# Designing an antibody Fv against ribosome hibernation promoting factor

The target was ribosome hibernation promoting factor from a Saprospiraceae bacterium: MKININTVHFTADGKLRDHISEKLNKLVKFYDKLLGVEVFLKLENSGQVKDKIVELEAKLPGKTIFASATDKTFESSLDQAHEIIVRQLKRNKEKLKQAS

The starting Fv, numbered sequentially along its heavy and light chains, was: VH: QVQLTESGPGLVAPSQSLSITCTVSGFSLTRNIVHWVRQPPGKGLEWLVVIFSERVENYNSALKSRLSISKDNSKSQVFLKMNSLQTDDTAMYYCARDYNLDYWGQGTTLTVSS VL: DIELTQSPATLSVTPGDSVSLSCRASQSLIKQLHWYQQKSHESPRLLIKYISKLVSGIPSRFSGSGSGTDFTLSINSVETEDFGMYFCQQSFDQPFTFGGGTKLEIK

Predicted starting complex, target first:
Amino acid sequence: MKININTVHFTADGKLRDHISEKLNKLVKFYDKLLGVEVFLKLENSGQVKDKIVELEAKLPGKTIFASATDKTFESSLDQAHEIIVRQLKRNKEKLKQAS
Amino acid sequence: QVQLTESGPGLVAPSQSLSITCTVSGFSLTRNIVHWVRQPPGKGLEWLVVIFSERVENYNSALKSRLSISKDNSKSQVFLKMNSLQTDDTAMYYCARDYNLDYWGQGTTLTVSS
Amino acid sequence: DIELTQSPATLSVTPGDSVSLSCRASQSLIKQLHWYQQKSHESPRLLIKYISKLVSGIPSRFSGSGSGTDFTLSINSVETEDFGMYFCQQSFDQPFTFGGGTKLEIK
């Protein structure tokens, strides 16, 4: 599965990049037809501490699912966006079973 | 400065096609997604379609057969096409940025009338 | 599709009143609920994202709360500039549906 990590106006350290890749590579256990994930790491000002934004575009055959989360750390934002993607994958899989 | 601007034909006859353009500035279409949303006069908002950073499109299923979305990253433009127009397609058409629709264009009015 | 039901449809108030607008979802949204304001002849404007996160530049009299399927936009001491339409929207799953809206109008 192809994982691309994109940063906007900052450099993400190697530990964070490895953590993202390891977590997202496990998504195939929920949907083995995943083609890839585009990850966008963004910073947003919210007072004195910048919020950490994680956006995930998960590519399925014929469809892309999308989730975003914002929290104080990229790790926490990734955990939240990942939970949304997992639930979307399960919901999409159930829709396909019912349509067939 | 983030801006989105819609442009379109204004008035179109029934059964013809709509083509509208969203021109963006202050952000890159390779790192941001764009939605189309419409609002019939005096009514609520209806989500139409989104185009993703990697040019993969998702459509409102009720309109899927009539909608086409595309973009040109180098021109900072997103294009919406809709076929087989009917009078109930009369609405204000907006483009909006990103997951949270944090920036909206001013909208362009489409009237479908004979 | 995920349905969002807003109530009331219209809310008539005097400036200075505090108000609450309801949005109810047909299923849990995992914080993927956002609020927009639309004044007459204007485009919608994002007010609050992820239930309760106030957008930069929005007055602090606006706040959001809720969980699961029940969500509230609150305006503490309504000002004359606050009258207009308010919409909730979910971004949990496509299609990214909007609620029907609540009109906030002067009594």

All structures and binding effects described here were computed, and none was measured.

## Round 1

Heavy F52L + light Y50G removed two aromatic rings. Heavy Phe52 had rested against target Glu57, Thr64 and Phe66, while light Tyr50 had hydrogen-bonded to target Ser68 and touched Thr70. The variant matched the starting design in silico, so the start remained the reference, the design to beat. Heavy Leu52 still reached target Thr64 and Phe66, suggesting that another bulky hydrophobe could serve there. Light Gly50 made no lasting contact, but new heavy-chain hydrogen bonds to target Lys42 and Glu57 may have compensated.

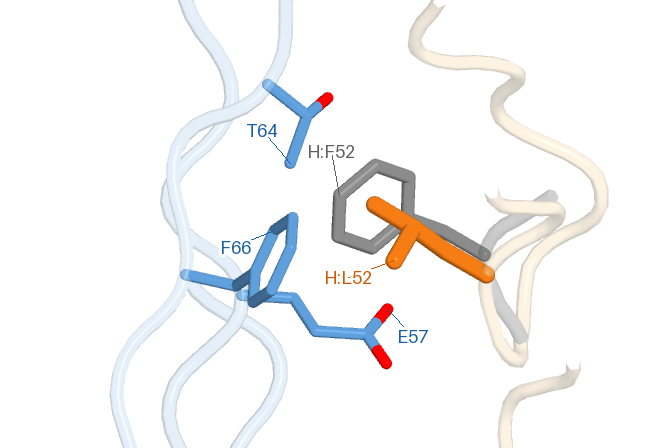
Heavy F52L is shown with the old side chain gray, the new one orange, and target Glu57, Thr64 and Phe66 blue. In every panel, a dashed line is a polar contact in that particular model; the text follows the consensus of the predictions, so the two can differ.

## Round 2

Light K31L replaced a CDR-L1 lysine that only grazed target Gln80. The result was a poorer predicted binder and was dropped. The leucine found no steady partner, and light Asp93 stopped packing against target Arg91. The lysine's own faint contact did not explain the decline.

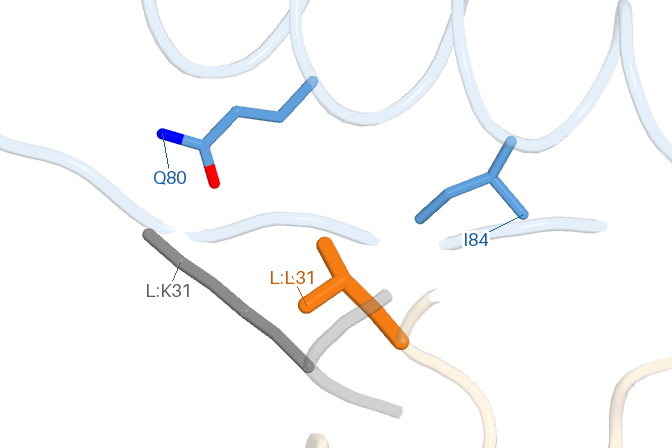
Light K31L is shown near target Gln80 and Ile84.

## Round 3

Light F92V+Q94T altered CDR-L3. Light Phe92 had lain against the target's helical Ile84 and Arg87, with a backbone hydrogen bond to Gln88, and light Gln94 had bonded to the backbone of target Thr64. The pair outperformed the reference in silico and replaced it. Light Val92 kept target Arg87 and Gln88, while light Thr94 and Ser28 gained backbone hydrogen bonds to target Arg91 and Arg87, respectively. Smaller side chains may have seated the loops better on the helix, though neither substitution was tested alone.

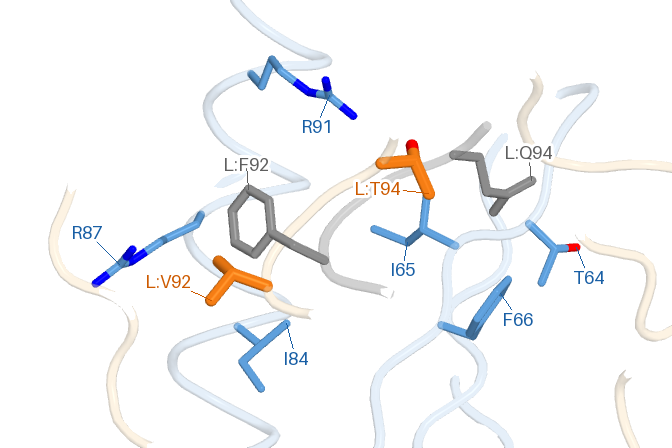
Light F92V+Q94T is shown with target Thr64, Ile84, Arg87 and Arg91.

## Round 4

Heavy Y99A shortened a CDR-H3 residue that had covered target Glu55, Phe66, Ala67 and Ser68. This gave a better predicted binder, which became the reference. The alanine touched only target Phe66, but CDR-H2 gained contacts with target Glu38, Glu57 and Thor64. Removing the ring perhaps let that loop settle onto the target's strands.

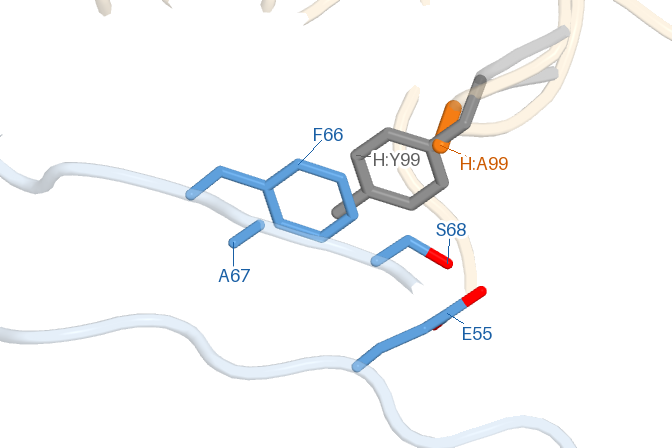
Heavy Y99A appears beside target Glu55, Phe66, Ala67 and Ser68.

## Round 5

Light L29E put an acid where a CDR-L1 leucine had brushed target Arg87. It underperformed badly in silico and was discarded. The glutamate formed a salt bridge and a backbone hydrogen bond with that arginine, but light Ser28 lost its own bond there, and light Ile30 left target Glu83. The leucine may have been supporting the loop's shape.

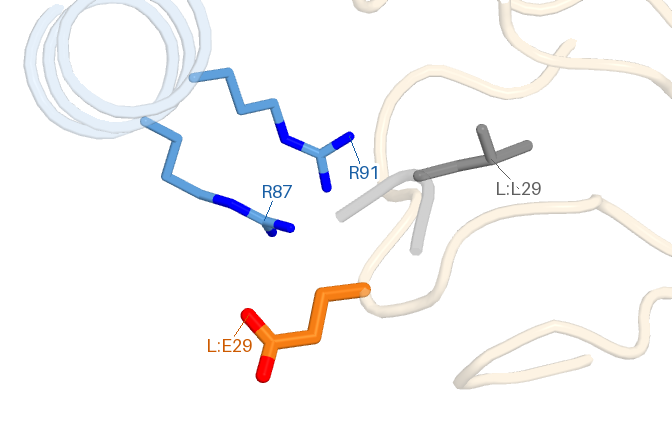
Light L29E is shown with target Arg87 and Arg91, the old binder overlaid on the new pose.

## Round 6

Heavy E54S+N58D came with light S28L+V92Q. Heavy Glu54 had contacted target Glu38 and Glu57 and paired with Lys59, while heavy Asn58 had skimmed target Lys63 and Thr64. Light Ser28 and Val92 had both engaged target Arg87, the valine also bonding to Gln88. A poorer predicted binder resulted, and the reference stood. Heavy Ser54 hydrogen-bonded to target Glu57, but the other new residues hardly reached the target. A looser hold on the helix was plausible, though no single substitution could be blamed.

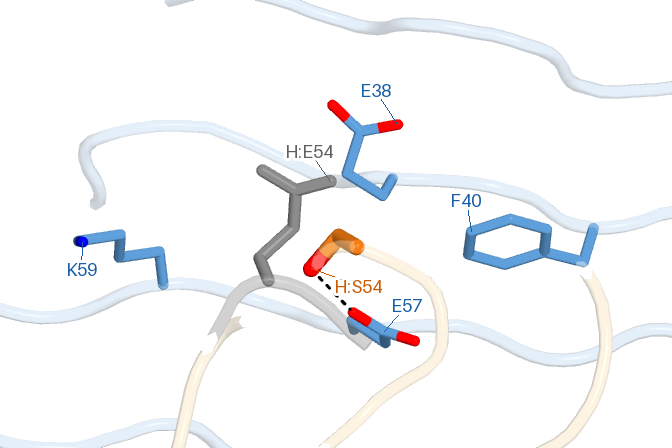
Heavy E54S appears with target Glu38, Phe40, Glu57 and Lys59.

## Round 7

Heavy E54R reversed a CDR-H2 charge that lay near both target Glu38 and its salt-bridge partner, target Lys59. Predicted binding was essentially unchanged, so the reference stayed. The arginine paired with target Glu38, hydrogen-bonded to Asn6 and leaned on Phe40. Exchanging one ion pair for another seemed an even trade.

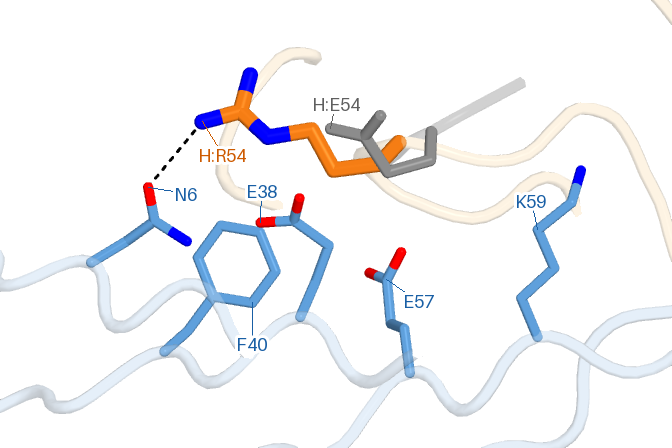
Heavy E54R is shown among target Asn6, Glu38, Phe40, Glu57 and Lys59.

## Round 8

Heavy N58L replaced the CDR-H2 asparagine at the fringe of target Lys63 and Thr64. It underperformed in silico and was not kept. The leucine packed against target Thr64, but heavy Phe52 lost that contact, and heavy Ser53 lost its hydrogen bonding to target Glu57. The new packing probably came at its neighbors' expense.

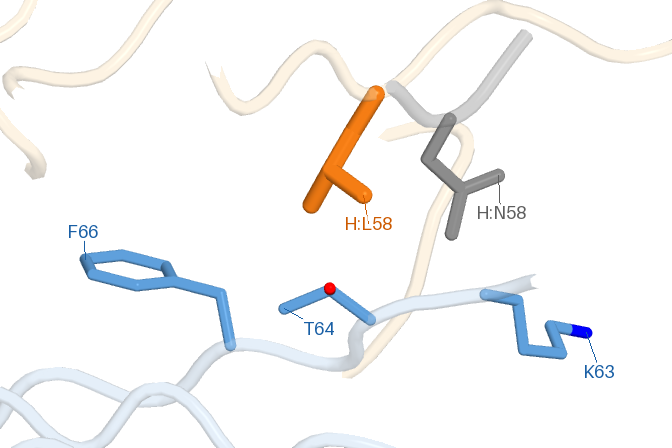
Heavy N58L appears beside target Lys63, Thr64 and Phe66.

## Round 9

Light Y50G, now alone, removed the CDR-L2 tyrosine that hydrogen-bonded to target Ser68 and lay over Ala69 and Thr70. The variant drew level with the reference in silico and was not adopted. Glycine replaced none of these contacts, suggesting that they contributed little overall.

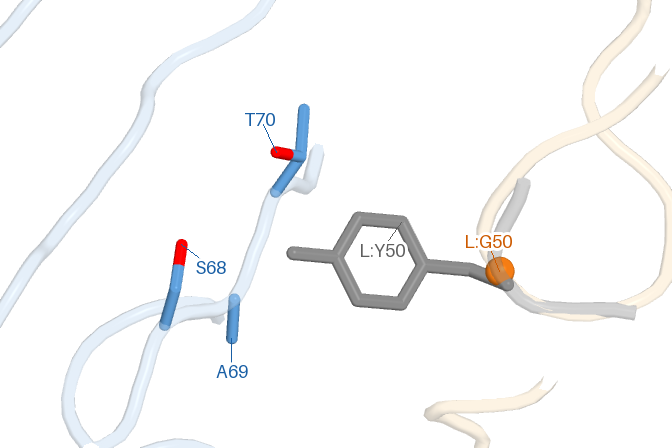
Light Y50G is shown with target Ser68, Ala69 and Thr70.

## Round 10

Heavy I33V + light D93N changed both chains. Heavy Ile33 had pressed on target Phe66, and light Asp93 had packed against target Gln88 and Arg91, forming a salt bridge with the latter. The combination was a poorer predicted binder and was set aside. Heavy Val33 retained its contact, whereas light Asn93 merely skirted the helix. The lost charge was the likelier cause, although it was not isolated.

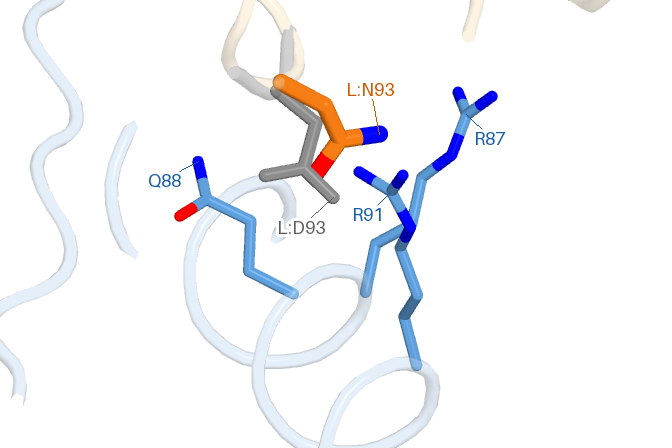
Light D93N appears with target Arg87, Gln88 and Arg91.

## Round 11

Heavy I33D exchanged the CDR-H1 isoleucine on target Phe66 for aspartate. In silico it underperformed severely, leaving the reference in place. No reliable binding arrangement emerged. Burying a carboxylate against an aromatic ring was presumably too costly, since the charge would shed water without gaining a partner.

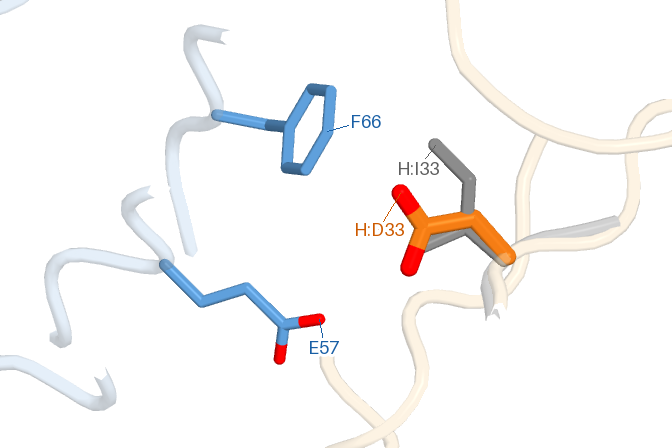
Heavy I33D is overlaid on the earlier design's pose, near target Glu57 and Phe66.

## Round 12

Light V92I+T94I revisited CDR-L3, where the valine had contacted target Arg87 and Gln88 and the threonine had made a backbone hydrogen bond to target Arg91. The variant was a comparable predicted binder, and the reference was retained. Light Ile92 added packing against target Ile84, while light Ile94 had no steady partner. Gain and loss may have cancelled.

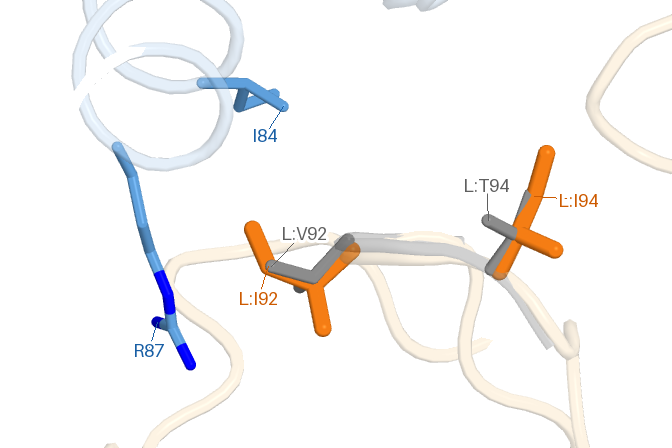
Light V92I+T94I is shown with target Ile84 and Arg87.

## Round 13

Heavy F52N put a small amide in place of the CDR-H2 ring spanning target Glu57, Thr64 and Phe66. A far poorer predicted binder emerged and was rejected. The asparagine hydrogen-bonded to target Glu57 but supplied none of the packing. Together with the leucine tolerated in round 1, this suggested a need for hydrophobic bulk.

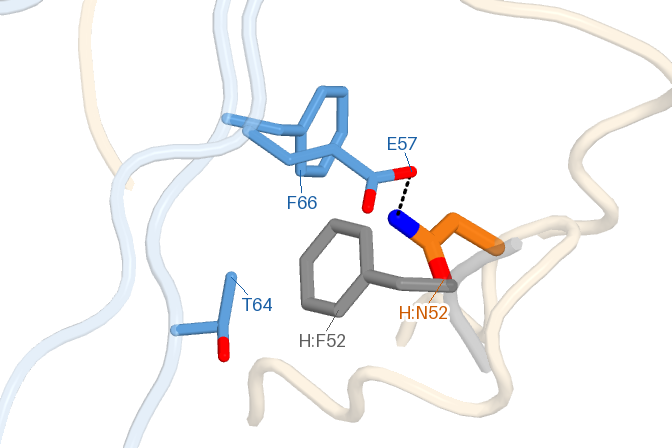
Heavy F52N appears against target Glu57, Thr64 and Phe66.

## Round 14

Heavy N32D+S53T+V56S came with light I30L. Heavy Asn32 had hydrogen-bonded to target Lys42, heavy Ser53 had engaged target Phe40 and Glu57, and heavy Val56 had rested on target Lys63 and Thr64. Light Ile30 had touched target Glu83 and Ile84. The set outperformed the reference in silico and was carried forward.

Heavy Asp32 now formed a salt bridge with target Lys42. Heavy Thr53 kept the serine's contacts and added packing against target Glu57, heavy Ser56 hydrogen-bonded to target Thr64, and light Leu30 retained only target Glu83. Better polar matching along the strands probably helped, but the credit could not be divided.

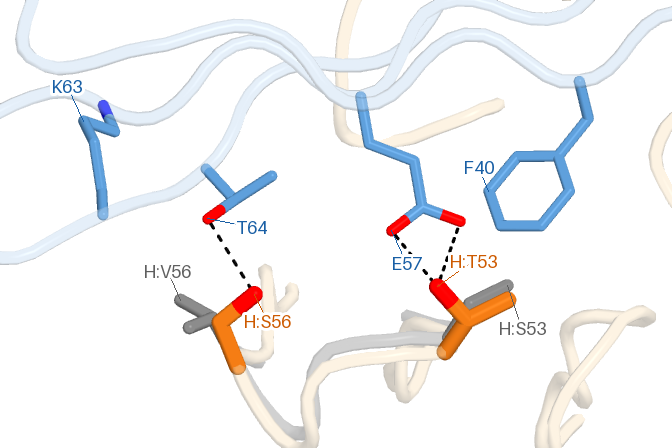
Heavy S53T+V56S is shown with target Phe40, Glu57, Lys63 and Thor64.

## Round 15

Light D93S removed the acid that lay against target Gln88 and paired with Arg91. It underperformed by a wide margin in silico and was dropped. The binder shifted, bringing the serine to target Lys63 and Ile65 and pulling heavy Ile33 and Phe52 off target Phe66. Consistent with round 10, the salt bridge appeared to anchor the Fv.

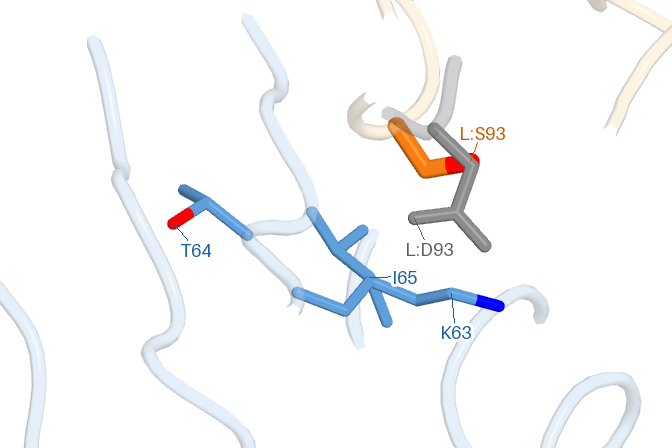
Light D93S appears with target Lys63, Thr64 and Ile65, the old binder overlaid on the new pose.

## Round 16

Heavy D32T+S56Y+E57I came with light K53G. Heavy Asp32 and light Lys53 had formed salt bridges with target Lys42 and Asp51, respectively. Heavy Ser56 had hydrogen-bonded to target Thr64, which heavy Glu57 only grazed. The variant was a much poorer predicted binder, so the reference held. Those salt bridges vanished, and heavy Ile57 made no lasting contact. Heavy Tyr56 spread over target Glu57 and Thr64 through Phe66, while heavy Phe52 and Thr53 lost some contacts. Lost charge pairing and crowding could each have contributed.

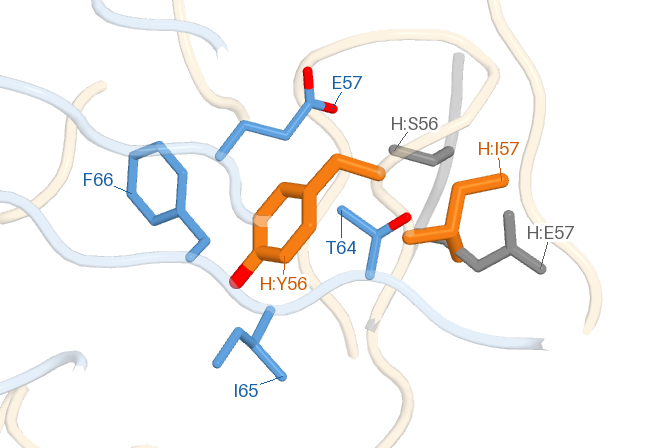
Heavy S56Y+E57I appears with target Glu57, Thr64, Ile65 and Phe66, the old binder overlaid on the new pose.

## The resulting design

The best design came from round 14 and was a far better predicted binder than the start. It carried heavy N32D+S53T+V56S+Y99A and light I30L+F92V+Q94T.

Its sequence was: VH: QVQLTESGPGLVAPSQSLSITCTVSGFSLTRDIVHWVRQPPGKGLEWLVVIFTERSENYNSALKSRLSISKDNSKSQVFLKMNSLQTDDTAMYYCARDANLDYWGQGTTLTVSS VL: DIELTQSPATLSVTPGDSVSLSCRASQSLLKQLHWYQQKSHESPRLLIKYISKLVSGIPSRFSGSGSGTDFTLSINSVETEDFGMYFCQQSVDTPFTFGGGTKLEIK

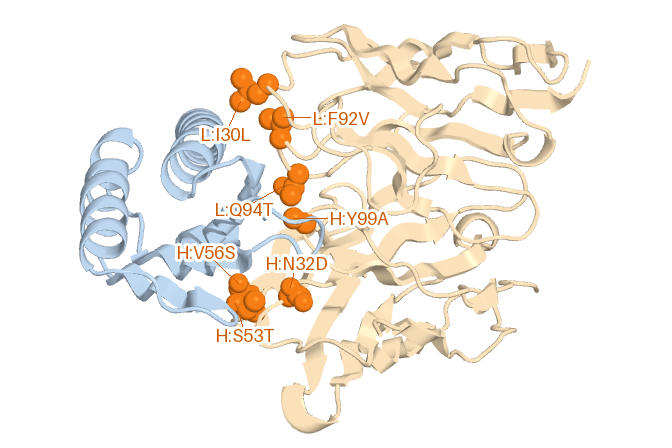
The final complex is shown with the target pale blue, the binder pale orange and the substituted side chains as orange spheres.

## What the predictions favored

On the target's strands, the predictions favored hydrophobic side chains at heavy 33 and 52, covering target Phe66, with alanine rather than tyrosine at heavy 99. Around that patch they favored, as part of one combined change, aspartate at heavy 32 for target Lys42 and small hydroxyl residues at heavy 53 and 56 for target Glu57 and Thr64. On the helix, they favored aspartate at light 93 facing target Arg91, with valine or isoleucine at light 92 against target Arg87. Light 50 tolerated glycine, and heavy 54 accepted either charge.

The predictions argued against an acid at heavy 33, a small polar residue at heavy 52, and removing the charge at light 93. They also disfavored glutamate at light 29 and leucine at light 31 or heavy 58, even though the original residues there scarcely met the target.